# A nanobody against polyhydroxyalkanoic acid synthase

The target is a polyhydroxyalkanoic acid synthase from Pseudomonadota, and the sequence shown may be a single domain of it. Its binding site spans helices, strands and loops, with aromatic and aliphatic side chains alongside a few charged ones.

Target sequence: MSNFVIHREHGISKAQAFEITEDWIVSAEKDYKMHCDVVRSDEQIRVNFSRAGVTGTLTVDDKVFDMQAKLGFLFKSFLPLIEKTVNQNLDNALQAVKDR

Starting nanobody: QVQLQESGGGLVQAGGSLRLSCKASGISVDDLLVTWYRQAPGKERELVALIIIFDVTYTVDSVKGRFTISRDNVQNTVYLEMNNLKPEDTAVYYCNALPYVNQRDYWGQGTQVTVSS

The predicted pose of the binder on its target:
Amino acid sequence: MSNFVIHREHGISKAQAFEITEDWIVSAEKDYKMHCDVVRSDEQIRVNFSRAGVTGTLTVDDKVFDMQAKLGFLFKSFLPLIEKTVNQNLDNALQAVKDR
Amino acid sequence: QVQLQESGGGLVQAGGSLRLSCKASGISVDDLLVTWYRQAPGKERELVALIIIFDVTYTVDSVKGRFTISRDNVQNTVYLEMNNLKPEDTAVYYCNALPYVNQRDYWGQGTQVTVSS
């Protein structure tokens, strides 16, 4: 298993960060076959996600998106590409809420 | 049993477009690393594009901006959209599938793409 970490200060409101997170949960279940266990509070959303070859946790609060995941052996060679794509998607999502 | 069936090749004029399909059976394309390769006569097979988990893609520099790889989970198919085709894109195109939880890969039979000048 290979560790994969994204830690991003987002600079948007908590409500906007939660909106991005809720949209991601929908996509993760619908498009990526993830099972998500979600704990929601006023201070944060915590998502435990899993599928064959991927397990991890996304924690989102008023300051950061923090993702920690473990990826199966096949994905080791693709970690830089996966990281680049995830960060770009987050950049795009952050920009989209700022443009509204 | 896992099978891959390629389609969409043919003869096209330079500047034209084709969409190649790699339809999988016996396994979901969600569970696969899918790579398109091509091989021109007298040359070694070369990687063209791939798609992996989270729709993460990679495309080699020589076709970047012209070729796009995508996944359709309803049709259980991976596509290679080829635009602004050039004579040097002439080759047999192969799809390869490697399941995330298995070390055995699978190959399609190949589909010919011929780009006339």
């Amino acid at each position: 298993m290979s560790n994969f970490v994204i830690h991003r200060e987002h600079g948007i409101s908590k409500a906007q960060a939660f909106e991005i997170t809720e949209d991601w949960i929908v996509s993760a279940e619908k498009d990526y076959k993830m099972h998500c266990d979600v704990v929601r509070s006023d201070e944060q959303i915590r998502v435990n996600f899993s599928r064959a070859g991927v397990t991890g946790t996304l924690t989102v609060d008023d300051k950061v998106f923090d993702m920690q995941a473990k990826l199966g052996f096949l994905f080791k060679s693709f970690l830089p590409l996966i990281e680049k794509t995830v960060n770009q998607n987050l950049d795009n999502a952050l920009q989209a809420v700022k443009d509204r | 049993q896992v099978q891959l069936q390629e389609s969409g090749g043919g003869l096209v004029q330079a500047g034209g477009s084709l969409r190649l399909s790699c339809k999988a059976s016996g396994i979901s394309v969600d569970d696969l690393l899918v790579t398109w390769y091509r091989q021109a006569p007298g040359k070694e097979r070369e990687l063209v594009a791939l798609i992996i988990i989270f729709d993460v893609t990679y495309t080699v520099d020589s076709v970047k901006g012209r070729f796009t790889i995508s996944r359709d989970n309803v049709q259980n198919t991976v596509y290679l959209e080829m635009n602004n085709l050039k004579p040097e894109d002439t080759a047999v195109y192969y799809c390869n599938a490697l399941p995330y939880v298995n070390q055995r890969d699978y190959w399609g039979q190949g589909t010919q793409v011929t780009v006339s000048s």

Residues are numbered sequentially along each chain, not by an antibody scheme. At the start, the binder's CDR1 forms salt bridges with the target's Lys33 and Arg51. CDR2 lies against target residues including Tyr32, Met34, Phe75, Phe78 and Ile82, while CDR3 reaches the target's Ala52, Leu74 and Phe75. All structures and binding outcomes here are computed, not measured.

## I53F

The binder's Ile53, in CDR2, rests against the target's Arg51 and Phe75. I53F is predicted to impair binding. The ring keeps target Phe75 but trades Arg51 for Val54, and may fit poorly among its present neighbours. The starting design stays.

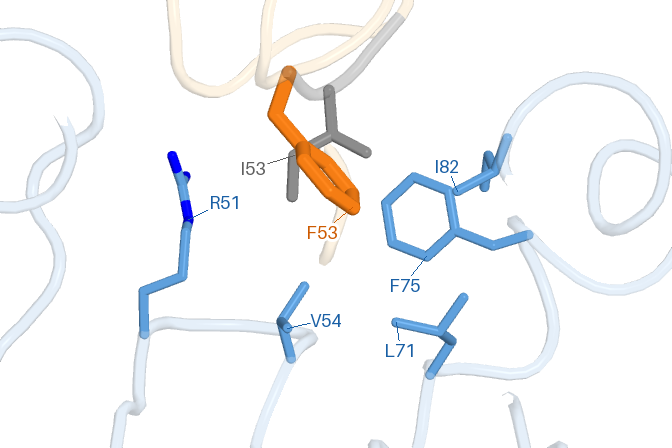
I53F, with the old side chain in gray, the new one in orange and target residues, including Arg51, Val54 and Phe75, in blue. Only one of the repeated predictions is pictured each time, with dashes for its possible hydrogen bonds; the text goes by what most predictions agree on, which may be fewer bonds.

## D55F

The binder's Asp55, in CDR2, only grazes target Tyr32. With D55F, the binder should bind less avidly than the best design so far. The ring reaches the target's Tyr32, Thr85 and Val86, but other binder residues lose a salt bridge to Lys33 and packing against Arg51 and Met34. The added bulk may displace them, and Asp55 stays.

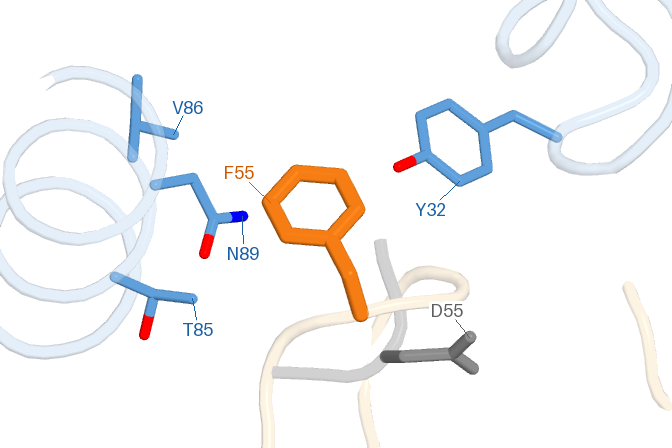
D55F beside the target's Tyr32, Thr85, Val86 and Asn89.

## D30L

In CDR1, the binder's Asp30 packs and forms a salt bridge with target Lys33, and has a backbone hydrogen bond with target Arg51. Carrying D30L, the binder is expected to attach more firmly. Leucine keeps all but the salt bridge, and binder Asp55 gains a hydrogen bond to target Tyr32. The charge pair perhaps did not repay the cost of shedding water. D30L is carried forward.

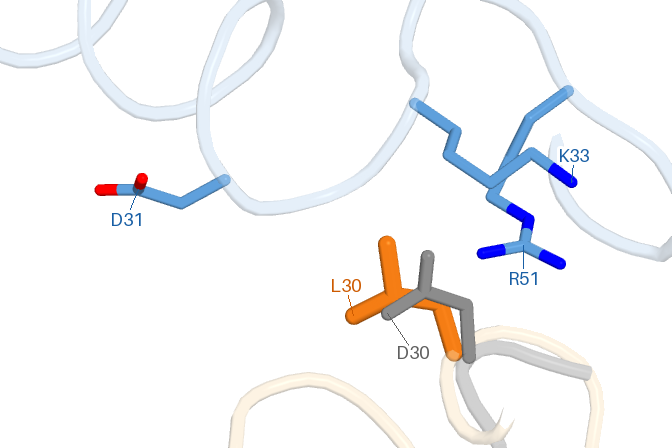
D30L beside the target's Asp31, Lys33 and Arg51.

## D31G and L98E

The binder's Asp31, in CDR1, pairs with the target's Lys33 and Arg51, while Leu98, in CDR3, touches target Leu74. Together, D31G and L98E sharply impair predicted binding, and no reliable pose emerges. Removing the salt bridges or placing an acid beside a leucine could each be responsible. Neither edit is kept.

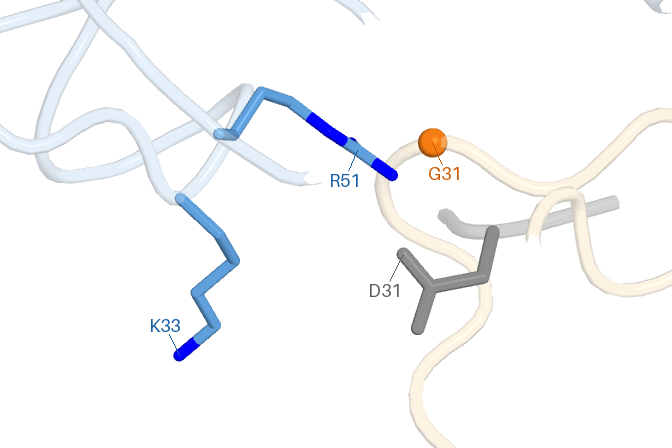
D31G with the target's Lys33 and Arg51.

## I53F on the D30L background

The binder's Ile53 now touches the target's Val54 and Phe75. With I53F, this binder should bind less avidly than the best design so far. The ring has the same partners, and although neighbours gain some packing, binder Val101 loses target Ala52. Extra bulk alone again seems a poor fit, and the edit is dropped.

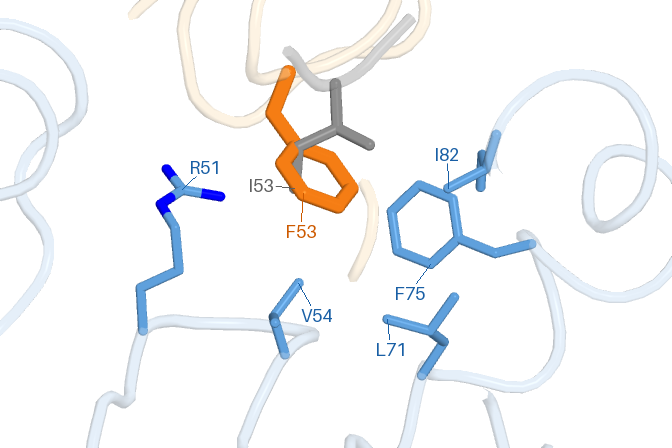
I53F among the target's Arg51, Val54, Phe75 and Ile82.

## S28G, L33F and L98V

In the binder's CDR1, Ser28 brushes target Lys33 and Leu33 lies against target Leu74 and Phe78. Binder Leu98 also meets Leu74. Carrying S28G, L33F and L98V, the binder is predicted to attach less firmly. Gly28 has no lasting contact, Phe33 retains only Phe78 and Val98 still meets Leu74, while binder Val101 loses target Ala52. Thinner packing may be the cause, though no single edit can be blamed. All are set aside.

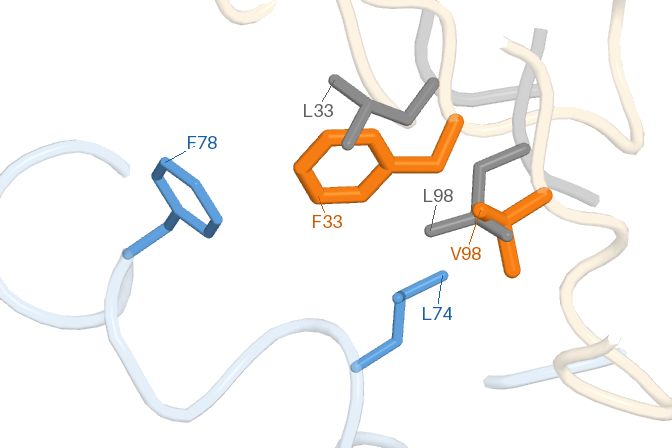
L33F and L98V with the target's Leu74 and Phe78.

## I52L, I53F and L98R

In the binder's CDR2, Ile52 touches target Phe75 and Phe78, and Ile53 touches target Val54 and Phe75. Binder Leu98 meets target Leu74. The combination of I52L, I53F and L98R improves predicted binding.

Leu52 now meets the target's Phe75 and Ile82, and Phe53 spreads across its Tyr32, Met34, Arg51, Val54 and Phe75. Arg98 keeps Leu74, while binder Tyr100 loses Arg51. Since I53F alone was unfavourable, a companion edit, plausibly the adjacent I52L, may let the ring settle differently. All three are carried forward, with their separate contributions unresolved.

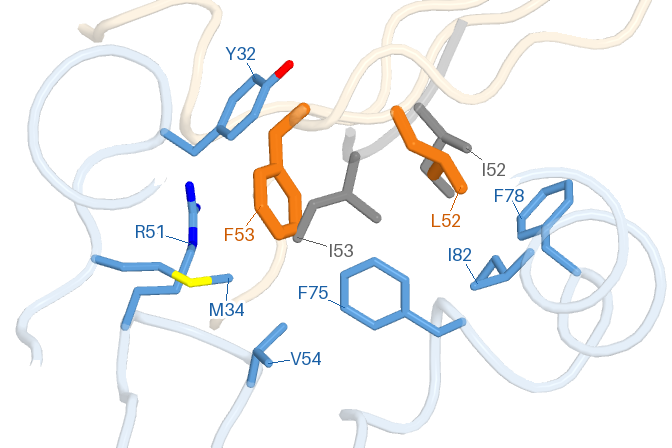
I53F and I52L among the target's Tyr32, Met34, Arg51, Phe75 and Ile82.

## Y100F

The binder's Tyr100, in CDR3, lies against target Leu74 and Phe75. The Y100F variant should bind less avidly than the best design so far. Phenylalanine keeps both partners, but binder Asp31 loses its salt bridge to target Lys33. The contacts do not explain how the missing hydroxyl has this effect. Tyrosine stays.

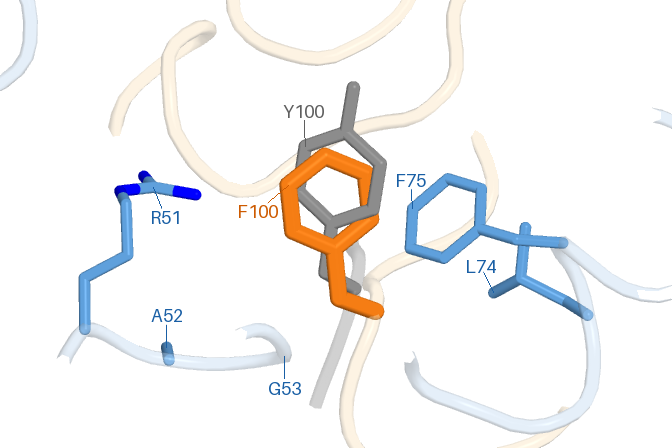
Y100F near the target's Arg51, Ala52, Leu74 and Phe75.

## Y100R

Y100R replaces the same binder ring, which rests on target Leu74 and Phe75, with a flexible, charged side chain. The binder is expected to attach far less firmly. It finds no dependable pose, perhaps because arginine suits neither this nonpolar patch nor the target's nearby Arg51. The edit is dropped.

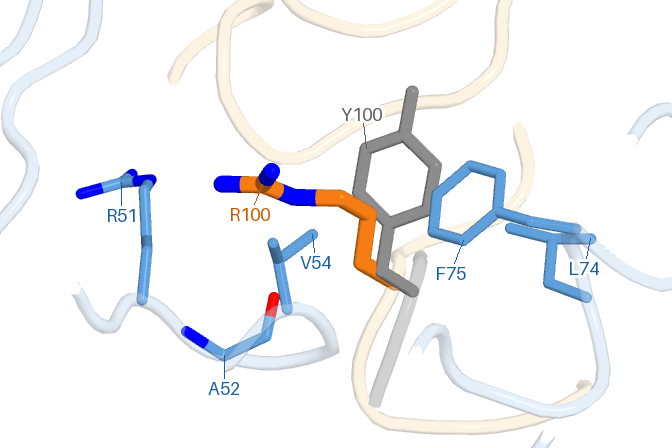
Y100R near the target's Arg51, Leu74 and Phe75.

## F53Y, Y100F and V101T

The binder's Phe53 sits among the target's Tyr32, Met34, Arg51, Val54 and Phe75. In CDR3, Tyr100 touches target Leu74 and Phe75, and Val101 touches target Ala52. Together, F53Y, Y100F and V101T are predicted to impair binding.

Both rings keep their partners, and Tyr53 adds a hydrogen bond to the backbone of target Tyr32. However, Thr101 only skims Ala52, and CDR1 loses its backbone hydrogen bond to Arg51 and its salt bridge to Lys33. Y100F, unfavourable alone, probably contributes. The set is discarded.

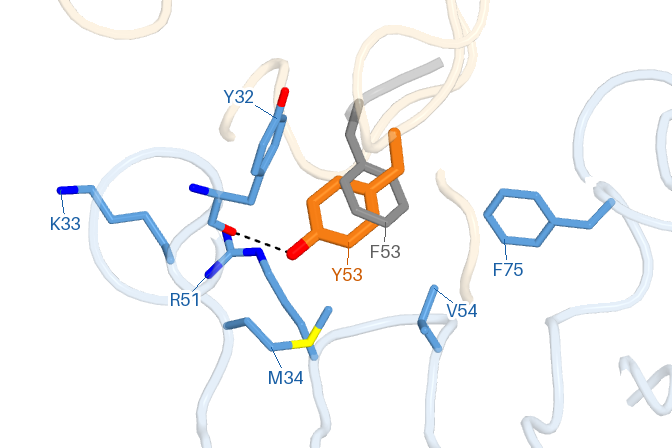
F53Y among the target's Tyr32, Met34, Arg51 and Phe75.

## P99D and Q103L

In the binder's CDR3, Pro99 scarcely reaches target Leu74 and Gln103 has no stable partner. With P99D and Q103L, the binder should bind more avidly than the best design so far. Asp99 remains peripheral, whereas Leu103 packs against Leu74. Wider hydrophobic coverage is a likely reason, although P99D could also alter the loop's shape. Both edits are kept.

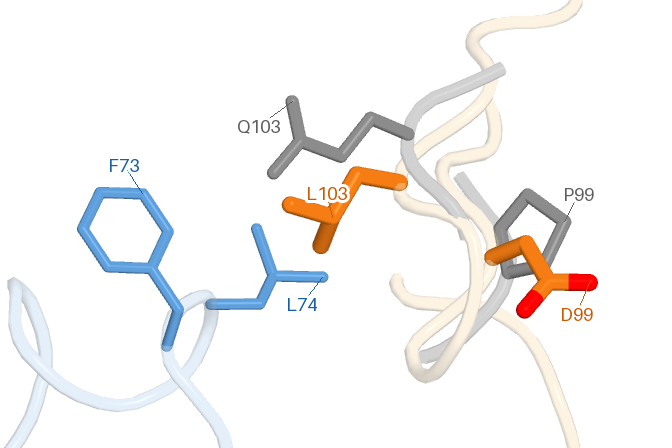
Q103L and P99D beside the target's Phe73 and Leu74.

## V56S

The binder's Val56, in CDR2, rests on the target's helical residues Leu81, Ile82 and Thr85. Carrying V56S, the binder is predicted to attach much less firmly. Serine hydrogen bonds to Thr85 but loses Ile82, and binder Phe54 parts from target Phe75. The polar bond apparently cannot replace nonpolar packing, and valine stays.

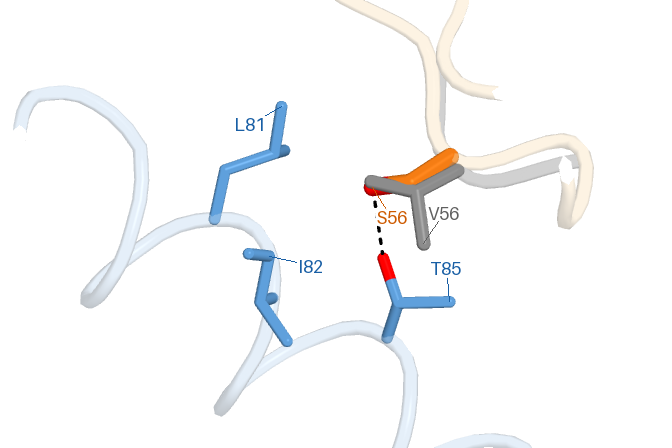
V56S against the target's Leu81, Ile82 and Thr85.

## Y100L

The binder's Tyr100 still covers target Leu74 and Phe75, and Y100L makes it aliphatic. The edit greatly impairs modelled binding. Leucine keeps both partners, yet the binder's Leu33, Phe53 and Phe54 lose the target's Leu74, Met34 and Phe75, respectively. Tyrosine may help seat the other loops, and it is retained.

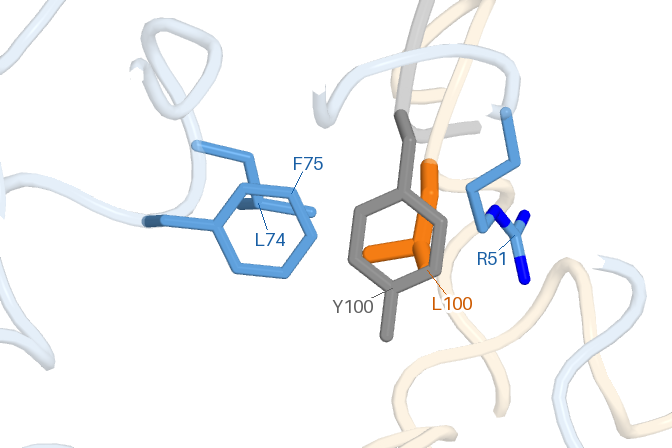
Y100L with the target's Arg51, Leu74 and Phe75.

## F53Y

F53Y alone adds a hydroxyl to the binder ring lying among the target's Tyr32, Met34, Arg51, Val54 and Phe75. This variant should bind more avidly than the best design so far. Tyr53 keeps those partners and hydrogen bonds to the backbone of Tyr32, which probably anchors the ring.

Its neighbours adjust. Binder Phe54 trades target Phe75 for Trp24 and Ala28, binder Leu30 trades its bond to target Arg51 for packing on Tyr32, and binder Leu52 loses target Ile82. F53Y is carried forward.

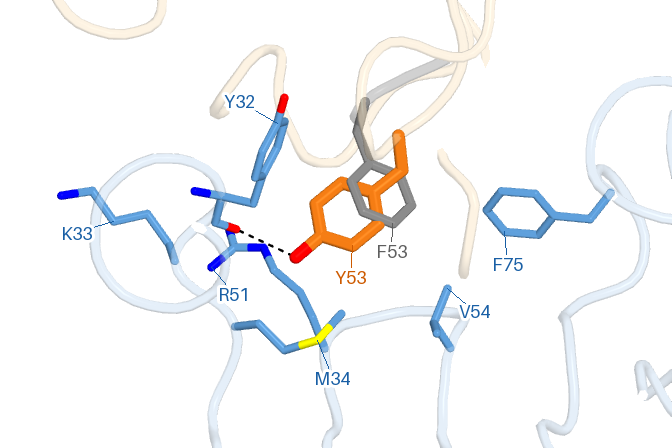
F53Y with the target's Tyr32, Lys33, Met34, Val54 and Phe75.

## D31W and L52Y

The binder's Asp31 pairs with target Arg51, and its Leu52 lies against target Phe75 and Phe78. Carrying D31W and L52Y, the binder is expected to attach less firmly. It adopts a different pose, in which Trp31 has no steady partner and Tyr52 meets the target's Phe18, Glu22 and Ile45, hydrogen bonding to Glu22. One or both large rings may not fit the original site. Neither is kept.

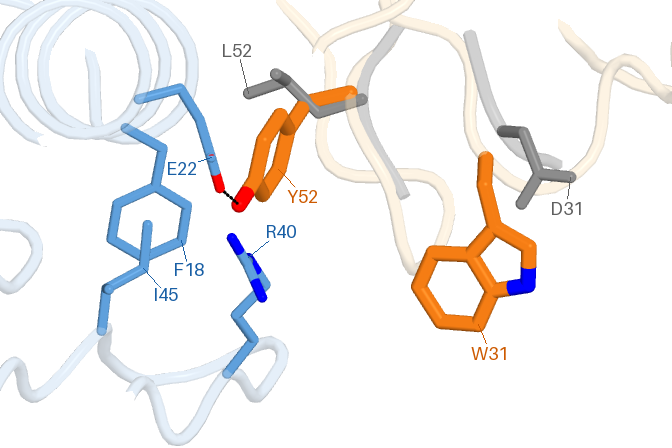
L52Y and D31W near the target's Phe18, Glu22 and Ile45, with the old binder laid onto the new pose.

## Y100F on the Tyr53 background

The binder's Tyr100 continues to touch target Leu74 and Phe75. With Y100F, the binder should bind far less avidly than the best design so far. The ring keeps its partners, but binder Phe54 loses target Trp24 and Ala28, and binder Leu103 loses target Phe73. This again suggests that tyrosine helps position the binder, though no hydrogen bond to the target accounts for it. Tyr100 stays.

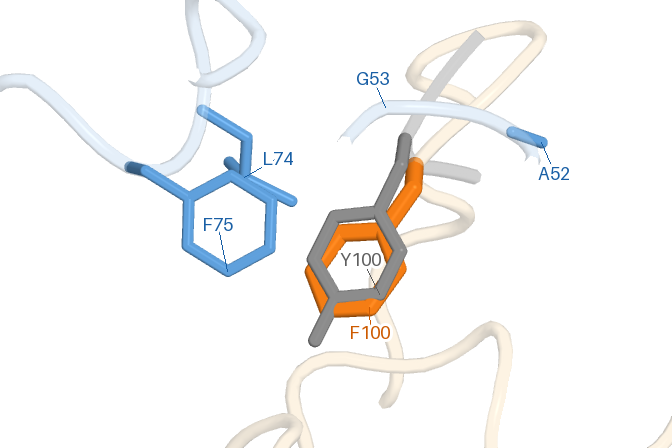
Y100F near the target's Ala52, Gly53, Leu74 and Phe75.

## L30P and F54Y

The binder's Leu30 touches target Tyr32 and Lys33, and its Phe54, in CDR2, sits against target Trp24, Ala28, Tyr32 and Met34. Together, L30P and F54Y severely impair predicted binding. The pose changes, leaving Pro30 without a lasting contact and Tyr54 on the target's Ser41 and Asp42. Proline may distort CDR1, or the hydroxyl may not suit a largely nonpolar patch. Both edits are dropped.

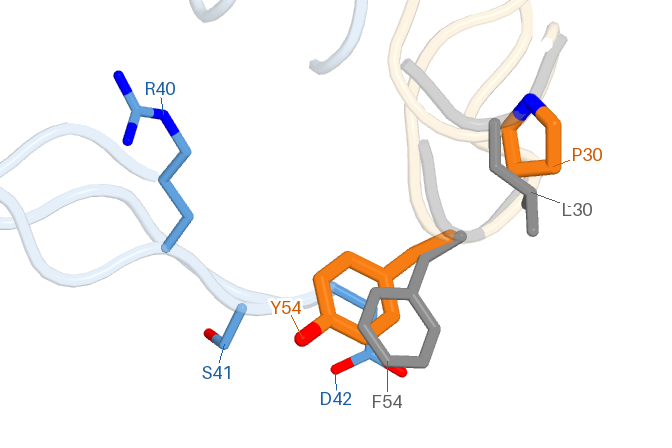
F54Y and L30P near the target's Arg40, Ser41 and Asp42, with the old binder laid onto the new pose.

## The final design

The overall best design carries D30L, I52L, I53Y, L98R, P99D and Q103L. It is predicted to bind far better than the starting nanobody, and its interface is modelled with confidence.

Final sequence: QVQLQESGGGLVQAGGSLRLSCKASGISVLDLLVTWYRQAPGKERELVALILYFDVTYTVDSVKGRFTISRDNVQNTVYLEMNNLKPEDTAVYYCNARDYVNLRDYWGQGTQVTVSS

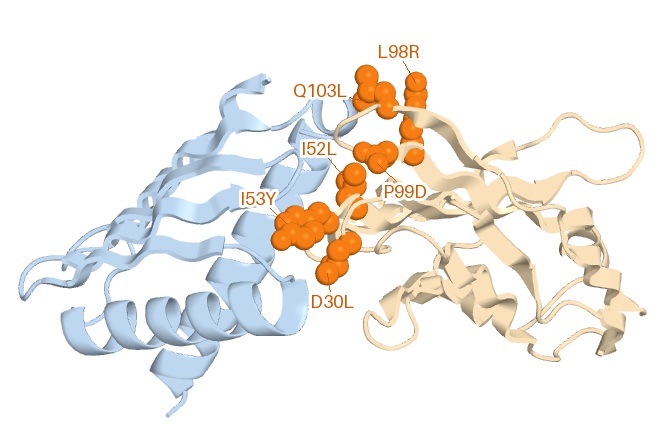
The whole final complex, with the target in pale blue, the binder in pale orange and side chains that differ from the start as orange spheres.

## What this target wants from a binder

The predictions favour a largely hydrophobic CDR2 at the centre of the interface. Binder position 53 does best as a tyrosine that both packs broadly and bonds to the backbone of target Tyr32, though a ring here helps only in designs that also carry Leu52 and Arg98. Binder Phe54 covers the target's Trp24, Ala28, Tyr32 and Met34, and position 56 favours nonpolar valine against the target's Leu81, Ile82 and Thr85. The binder's leucines at 33, 50 and 52 gather on target Phe78.

In CDR3, the predictions favour tyrosine at 100 over phenylalanine, leucine or arginine, and Leu103, introduced with Asp99, extends the packing over target Phe73 and Leu74. In CDR1, they favour leucine at 30 and retain Asp31 opposite target Arg51, although that aspartate is only ever replaced alongside another edit. Hydrogen bonds from binder Asp55 to target Tyr32, and from framework Asn73 to the backbone of target Asp31, add polar support.

The edits to avoid, on these predictions, are replacing binder Tyr100, putting serine at 56 and adding a bulky ring at 55. The pairs D31G with L98E, D31W with L52Y, and L30P with F54Y are also disfavoured, since each loses or shifts the modelled pose.